# A nanobody against a Ferruginibacter DUF3606 protein

Target, a DUF3606 domain-containing protein from Ferruginibacter (possibly one domain of it): MSSEIKIKIPVKFDTINSNDLSELIWWSAHLGVGPEKLLSAIDHIGNSVQEVRKHIGLRNTEGNQKLR

Starting nanobody, numbered sequentially along the chain: QVQLVESGGGLVQAGDSLRLSCAASGRTDSIALIAWFRQAPGKEREFVAAILWSGRGAYYADSVRGRFTISKDNAKNTVNLRMNSLKSEDTAIYYCAALPESSNYLSSSDELFDYWGQGTQVTVSS

Folding the sequences together gives this model.
């Protein structure tokens, strides 16, 4: 049996607490981007889930490859 | 793929310091972060510390905060765990593991980390 970082569903869904590793990973999975790309987005536009989701979508529309 | 090799374990006395290294090779451009875990006999594996592959952030378990420091040597693709003020309860096999920079994570998976090292034994005698 492997024990890893316990990933919990965030308490709030409107902002991302990037100082919490569990929450960072949860949002990376939910938004479909790796943790480094997610942190880069937060650095540029803040931690609003709505604004981060728009930022990721705009980058994808501009010809960036999807993370898949 | 990614291969991880731990080194630096050994037998030390309480209060001593020890430095563990995790050398990564292969597709290291696919790594999001490296974490250290440890497992004492009869106990579950527990998180110790993690560092983002970019080096921009580090995370620590409460039991080691202030005593352990995780860092990354970009020139060598090596993550180091400097362990100061070691205690007998730090005795364990220490593993490094890599989380990929992909979108296929599971939010509550026990297998979140795809790549694991072989482990290195740290024994702290009083």
């Amino acid at each position: 049996m492997s024990s890893e970082i316990k990933i919990k569903i965030p308490v709030k869904f409107d902002t991302i607490n990037s100082n919490d590793l569990s929450e960072l990973i949860w949002w990376s999975a939910h938004l479909g981007v790796g943790p480094e790309k997610l942190l880069s987005a937060i650095d540029h536009i803040g931690n609003s889930v709505q604004e981060v989701r728009k930022h990721i979508g705009l980058r994808n529309t501009e010809g960036n490859q999807k993370l898949r | 793929q990614v291969q991880l090799v731990e080194s630096g374990g050994g037998l030390v006395q309480a209060g001593d310091s020890l430095r563990l290294s995790c050398a990564a090779s292969g597709r290291t451009d696919s790594i999001a972060l490296i974490a250290w875990f440890r497992q004492a006999p009869g106990k579950e594996r527990e998180f110790v510390a993690a560092i983002l592959w970019s080096g921009r952030g580090a995370y620590y378990a409460d039991s080691v905060r202030g005593r352990f420091t995780i860092s990354k040597d970009n020139a060598k693709n090596t993550v180091n765990l400097r362990m100061n003020s070691l205690k007998s309860e730090d005795t364990a096999i220490y593993y490094c593991a890599a989380l990929p920079e992909s979108s296929n994570y599971l939010s509550s998976s026990d297998e979140l980390f795809d790549y694991w090292g072989q482990g290195t034994q740290v024994t702290v005698s009083s």

All structures and binding effects here are computed rather than measured, and may be mistaken.

1. Compare the Tyr59→Trp + Tyr105→Pro + Asp110→Thr variant with the reference, the best design so far: which is predicted to bind more tightly? Neither; they look equivalent, so the starting design stays. In CDR2, Trp59 keeps tyrosine's hydrogen bond to the target's Ser18 backbone and its contact with Leu21, trading Asn19 for Leu24. In CDR3, Pro105 retains the target's Ala29 but loses Ser28 and Pro35, while Thr110 gives up a marginal contact. Gains and losses may cancel.

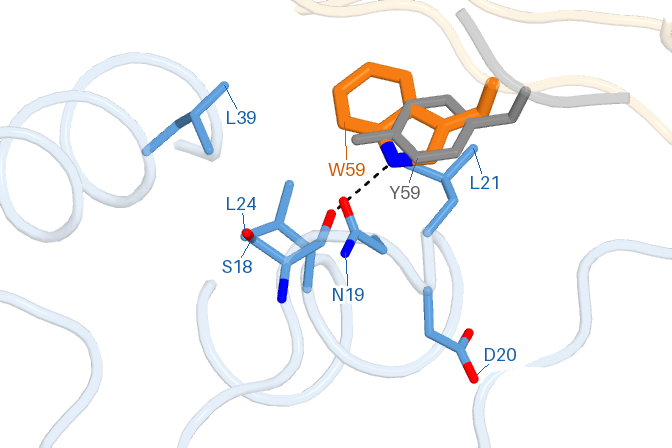
Tyr59→Trp near target Ser18, Leu21 and Leu24, with the old side chain gray, the new one orange and the target's residues blue. Here and below, any dashes link polar atoms that lie close in one sampled model; the text follows the consensus of the predictions, so the two can differ.

2. How does Leu33→Phe + Glu101→Arg + Leu112→Pro affect predicted recognition of the target? Recognition suffers, and the variant has no reliable modelled position. In the reference, Leu33 of CDR1 grazes the target's Leu21, and Leu112 lies against Ile7 and Ile25. The binder's Glu101 hydrogen-bonds to the backbone of target Glu36 and Lys37 at the start of a helix. Such sites generally favor negative charge, making arginine a plausible culprit.

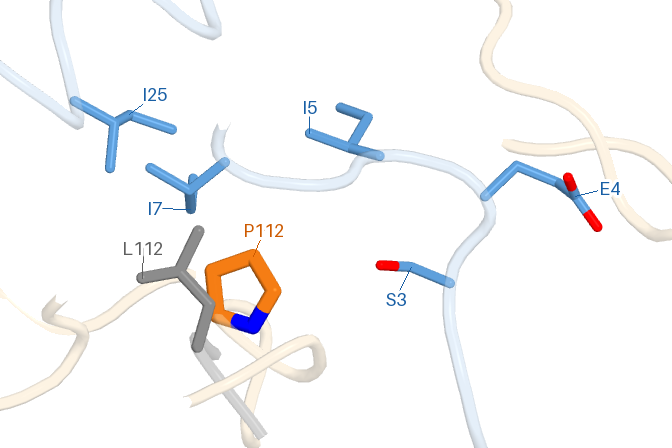
Leu112→Pro near target Ile5, Ile7 and Ile25.

3. Does Glu101→Gln + Ser103→Gln + Ser108→Met make a better or a worse binder? A far worse one, by prediction, with no trustworthy binding geometry. Glutamine keeps Glu101's shape but removes the charge facing the target's helix. Ser103 sits against the target's Gly32, where a longer side chain may not fit. Ser108 has no lasting contact, so the other changes are likelier causes.

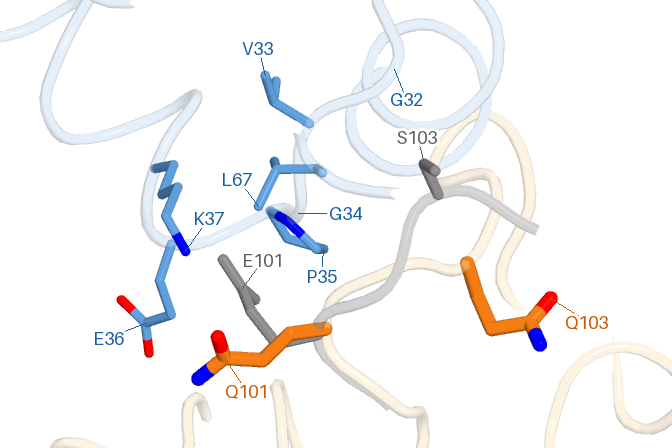
Glu101→Gln + Ser103→Gln overlaid on the reference pose, near target Gly32, Glu36 and Lys37.

4. Which should bind more tightly, the Ser54→Leu + Ser103→Arg + Phe113→Tyr variant or the reference? The reference, by far; the variant's placement is uncertain. Leucine cannot reproduce the side-chain hydrogen bond from Ser54 to the target's Glu36. Arginine adds bulk beside target Gly32, and tyrosine adds a polar hydroxyl where Phe113 meets the target's greasy Ile5. Any of these could contribute.

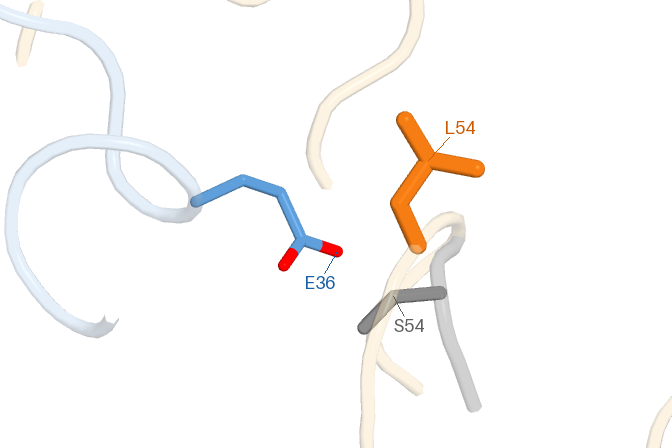
Ser54→Leu overlaid on the reference pose, beside target Glu36.

5. What does Leu33→Arg + Tyr105→Phe + Phe113→Met do to predicted recognition? It suffers badly, and no dependable complex emerges. Arginine puts a charge near the target's hydrophobic Leu21, and methionine replaces the flat ring on target Ile5 with a flexible chain. Tyr105, which rests on the target's Ser28, Ala29 and Pro35, loses only its hydroxyl. That looks the mildest change, though none is tested alone.

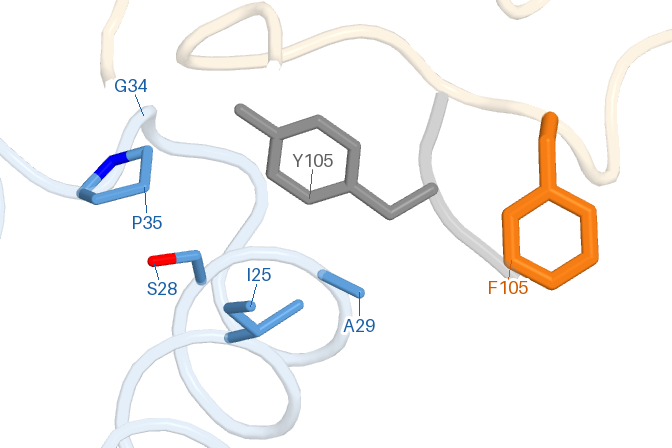
Tyr105→Phe overlaid on the reference pose, near target Ser28, Ala29 and Pro35.

6. Is the binder expected to be better or worse with Leu52→Lys + Arg56→Met + Tyr105→Asp? Much worse, with its docking unresolved. In CDR2, Leu52 touches the target's Glu36 and Leu39, while Arg56 touches Leu39 and forms a salt bridge with Asp43. Methionine cannot make that bridge, and lysine at 52 does not rescue the set. Aspartate at 105 also brings charge to the largely nonpolar surface around target Pro35.

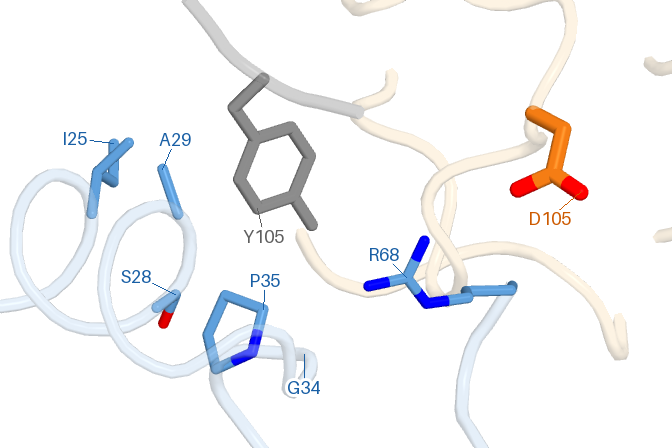
Tyr105→Asp overlaid on the reference pose, near target Ser28, Ala29 and Pro35.

7. Between the Ala32→Leu + Arg56→Ile + Leu112→Thr variant and the reference, which has the tighter predicted binding? The reference, by a wide margin; the variant cannot be placed with confidence. Isoleucine removes the positive partner of the target's Asp43. Leucine may crowd the spot where the binder's small Ala32 meets target Pro35, and threonine offers the target's Ile7 and Ile25 a more polar neighbor.

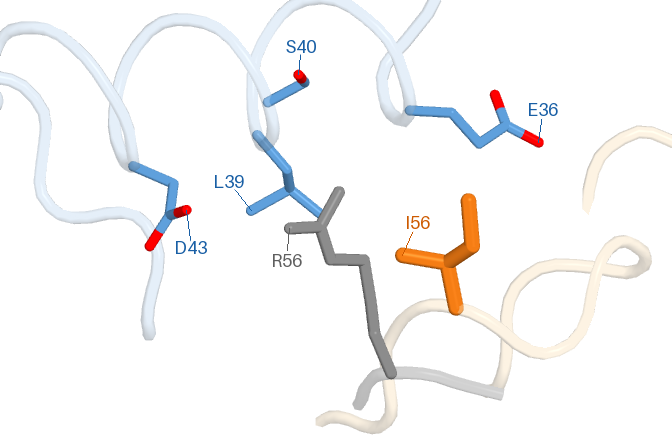
Arg56→Ile near target Leu39 and Asp43.

8. How is recognition expected to respond to Ser108→Tyr + Glu111→Ser + Phe113→His? It weakens, and the binding arrangement is unclear. Ser108 has no persistent contact and Glu111 only brushes the target's Glu4. Suspicion therefore falls on position 113, where histidine keeps a ring but is a more polar partner for target Ile5.

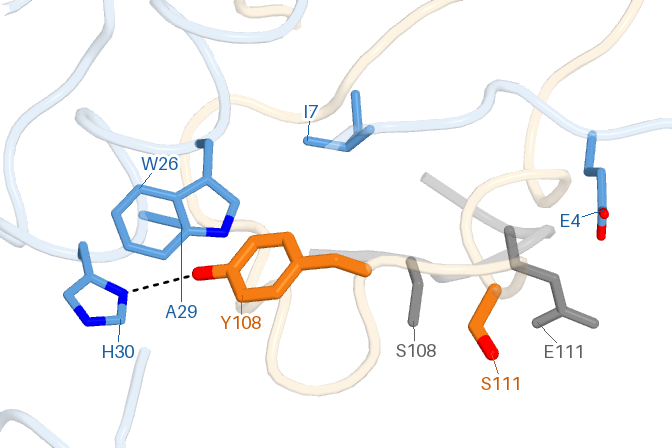
Ser108→Tyr + Glu111→Ser near target Glu4, Ile7 and Trp26.

9. Would Leu52→Ser + Arg56→Leu + Phe113→Pro give a better or a worse binder? A far worse one is predicted, without a credible bound structure. Serine offers less surface to the target's Leu39, leucine cannot pair with Asp43, and proline removes the ring on Ile5. Both the CDR2 and CDR3 contacts probably weaken.

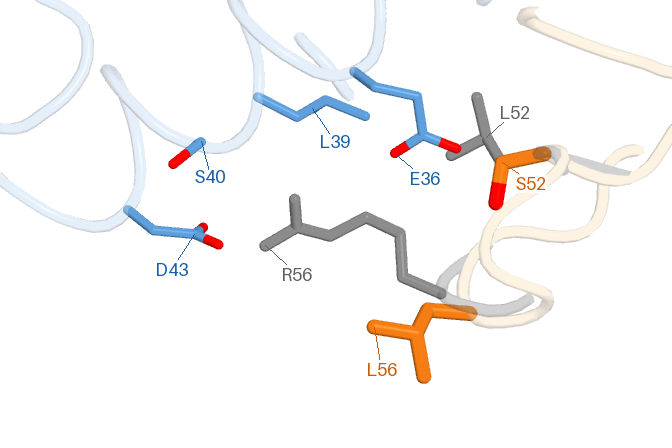
Leu52→Ser + Arg56→Leu overlaid on the reference pose, near target Glu36, Leu39 and Asp43.

10. Set Leu52→Tyr + Trp53→Lys + Ser109→Leu against the reference: which should hold the target more tightly? The reference, by a long way, and the variant's orientation is in doubt. Tyrosine may be too broad for Leu52's place beside target Glu36 and Leu39. Trp53 bonds to Glu36 through its backbone, which lysine retains, though losing the ring could reshape CDR2. Ser109 has no stable contact to lose.

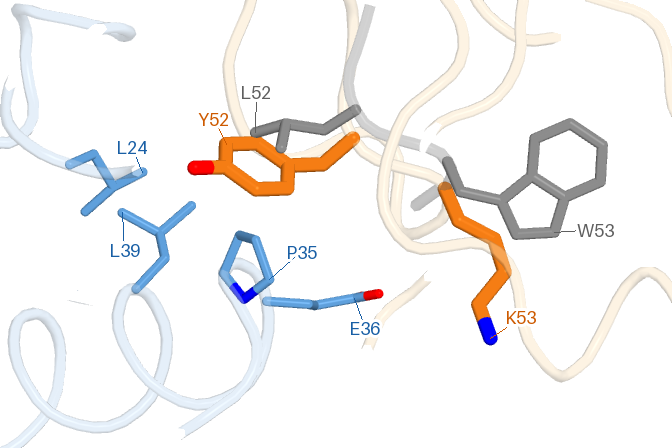
Leu52→Tyr + Trp53→Lys near target Pro35, Glu36 and Leu39.

11. What is the predicted effect of Tyr59→Arg + Tyr105→Phe + Ser109→Asn on recognition? It declines, with no convincing fit to the target. Tyr59 hydrogen-bonds to the target's Ser18 backbone and lies against Asn19 and Leu21. Tryptophan fills a similar role in trial 1, so this site may prefer an aromatic ring to a flexible, charged chain. The other changes remove a hydroxyl at 105 and alter a position without steady contact.

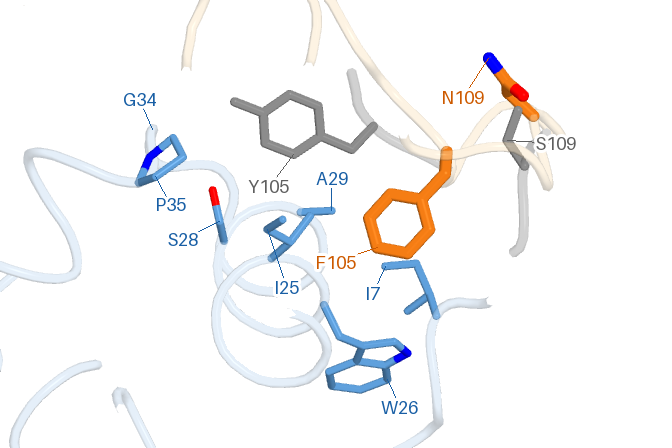
Tyr105→Phe + Ser109→Asn near target Ile25, Ala29 and Pro35.

12. Does Leu52→Arg + Ser54→His + Ser107→Met leave the binder better or worse? Far better, by prediction, and this variant becomes the reference. Arg52 keeps the contact with target Leu39 and adds salt bridges to Glu36 and Asp43, while the binder's Arg56 lets go of Leu39 and Asp43. His54 rests against Glu36 in place of serine's hydrogen bonds. In CDR3, Met107 newly reaches the target's Ile7 and Trp26, and Ser102 gains a backbone hydrogen bond to target Ser28. Arginine's long reach and forked, charged tip plausibly suit the acidic patch, but the changes share the credit.

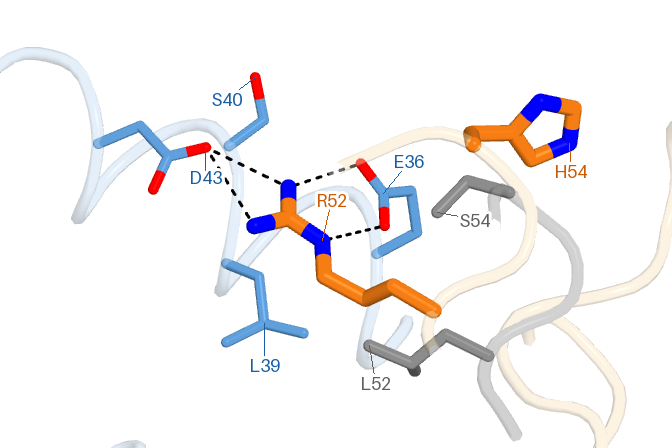
Leu52→Arg + Ser54→His near target Glu36, Leu39 and Asp43.

13. Which is predicted to bind more tightly, the Arg52→Tyr + Tyr59→Val + Ser102→Thr variant or the new reference? The reference, by far; the variant finds no well-defined position. Tyrosine cannot form Arg52's salt bridges with target Glu36 and Asp43, and valine cannot supply Tyr59's hydrogen bond to target Ser18. Ser102 binds through its backbone, so threonine seems a lesser concern.

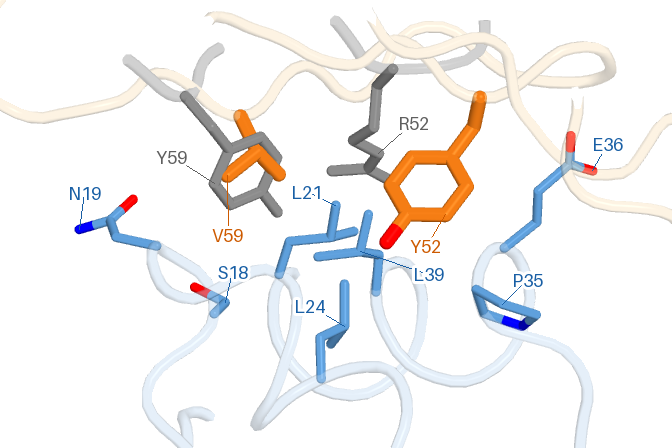
Arg52→Tyr + Tyr59→Val near target Ser18, Leu21, Glu36 and Leu39.

14. How does predicted recognition fare with Arg52→Ser + Glu101→Ser + Phe113→Leu? It drops sharply, leaving the complex poorly defined. The serines remove charged groups that approach the target's Glu36 in different ways: Arg52 binds its side chain and Glu101 its backbone. Losing both probably undoes that grip, while leucine offers target Ile5 less surface than phenylalanine does.

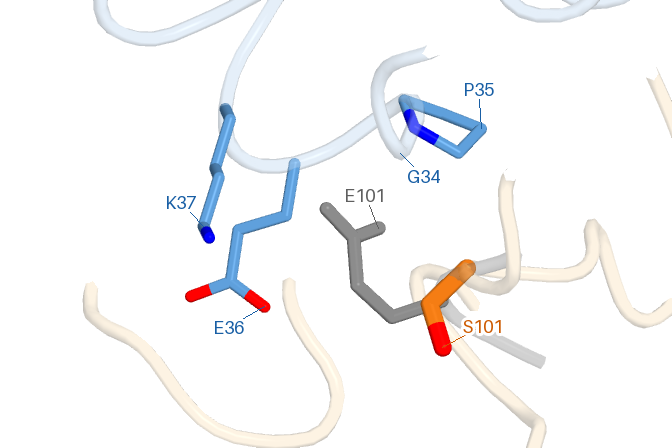
Glu101→Ser near target Gly34, Pro35, Glu36 and Lys37.

15. Should Leu33→Met + Ser102→Pro + Ser103→Gly make a better or a worse binder? A much worse one, with no reliable docked model. Ser102's backbone bonds to the target's Ser28, and Ser103 lies against Gly32 and Val33. Proline restricts a backbone and glycine loosens it, so together they may distort CDR3 next to Glu101. Methionine alters only a glancing contact with target Leu21.

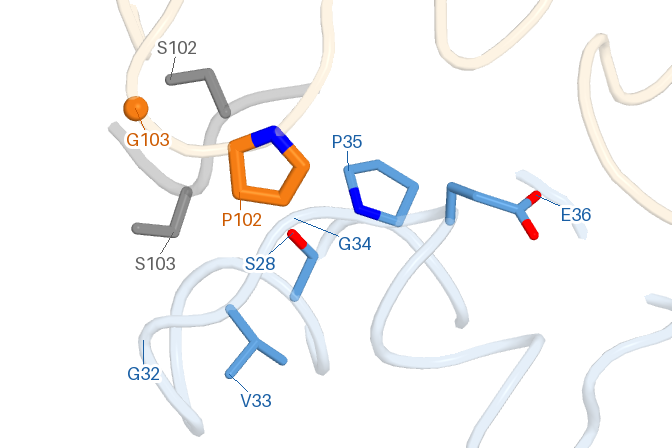
Ser102→Pro + Ser103→Gly overlaid on the reference pose, near target Ser28, Gly32 and Val33.

16. Compare Tyr105→Leu + Met107→Ser + Leu112→Pro with the reference: which has the tighter predicted binding? The variant, which becomes the reference. Leu105 keeps the contacts that tyrosine now makes with target Ile25 and Pro35. Ser107 gives up the target's Ile7 and Trp26, and Pro112 keeps Ile25 but loses Ile5 and Ile7. Meanwhile the binder's Leu106 gains target Ile7 and Ile25, and Leu99 gains Pro35, suggesting that CDR3 repacks favorably. Met107 and Ser102's hydrogen bond, also lost, thus appear dispensable, and Pro112 alone is unlikely to explain trial 2.

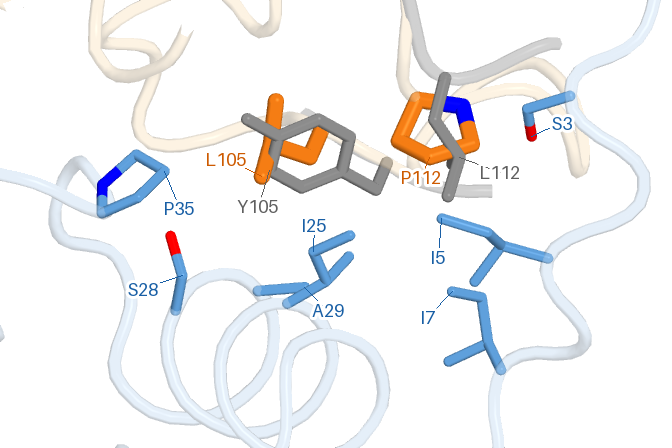
Tyr105→Leu + Leu112→Pro near target Ile7, Ile25 and Pro35.

17. What happens to predicted recognition with Ser103→Tyr + Glu111→Leu + Phe113→Ile? It suffers greatly, and the binder shifts on the target. Tyr103 leaves the target's Gly32 and Val33 for Ile25, Pro35 and a hydrogen bond to Ser28. Leu111 trades glutamate's hydrogen bonds with target Ser3 for a backbone bond to Ile5 and packing against Ile5, Ile7 and Ile25. Ile113 loses phenylalanine's hold on Ser3 and Ile5, and the binder's framework residues Phe37 and Arg45 lose target Ser3 and Met1. The new contacts apparently cannot make up for the old arrangement.

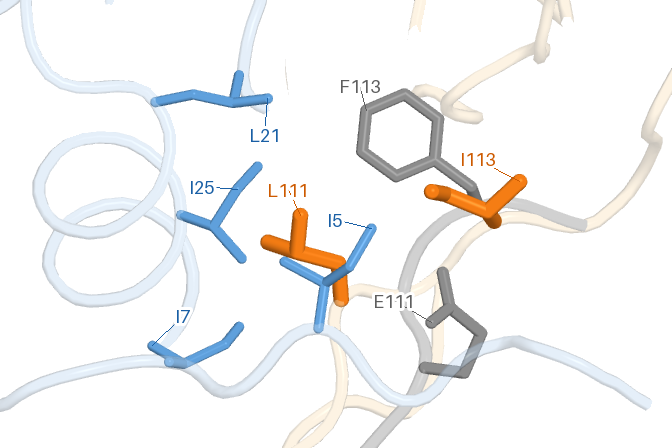
Glu111→Leu + Phe113→Ile near target Ile5, Ile7 and Ile25, with the old binder overlaid on the new pose.

The best design comes from trial 16 and carries Leu52→Arg + Ser54→His + Tyr105→Leu + Leu112→Pro. It is predicted to bind far better than the start, with moderate confidence in the modelled interface.

Final sequence: QVQLVESGGGLVQAGDSLRLSCAASGRTDSIALIAWFRQAPGKEREFVAAIRWHGRGAYYADSVRGRFTISKDNAKNTVNLRMNSLKSEDTAIYYCAALPESSNLLSSSDEPFDYWGQGTQVTVSS

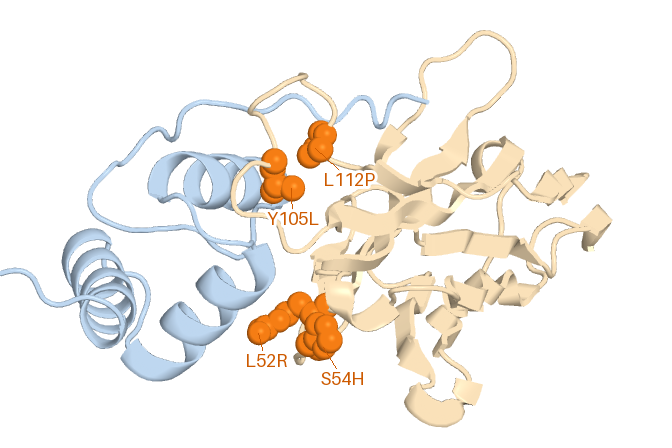
The final complex, with the target pale blue, the binder pale orange and side chains that differ from the start as orange spheres.

The predictions favor a binder that grips the target's acidic helix with complementary charges: arginine at 52 for Glu36 and Asp43, accompanied by histidine at 54, and glutamate at 101 for the backbone of Glu36 and Lys37. They favor nonpolar CDR3 side chains, namely Leu99, Leu105, Leu106 and Pro112, over the target's Ile7, Ile25 and Pro35. An aromatic hydrogen-bond donor at 59 suits target Ser18 and Leu21, and a small serine at 103 suits Gly32 and Val33. The target's N-terminal stretch is held by Phe113, Glu111 and framework residues including Phe37, Arg45 and Trp116.

The predictions discourage replacing the binder's Glu101, Ser103 or Phe113, leaving target Asp43 without an arginine partner, or putting charge against the hydrophobic patches. Since every change comes in a group, these preferences remain inferences about individual positions.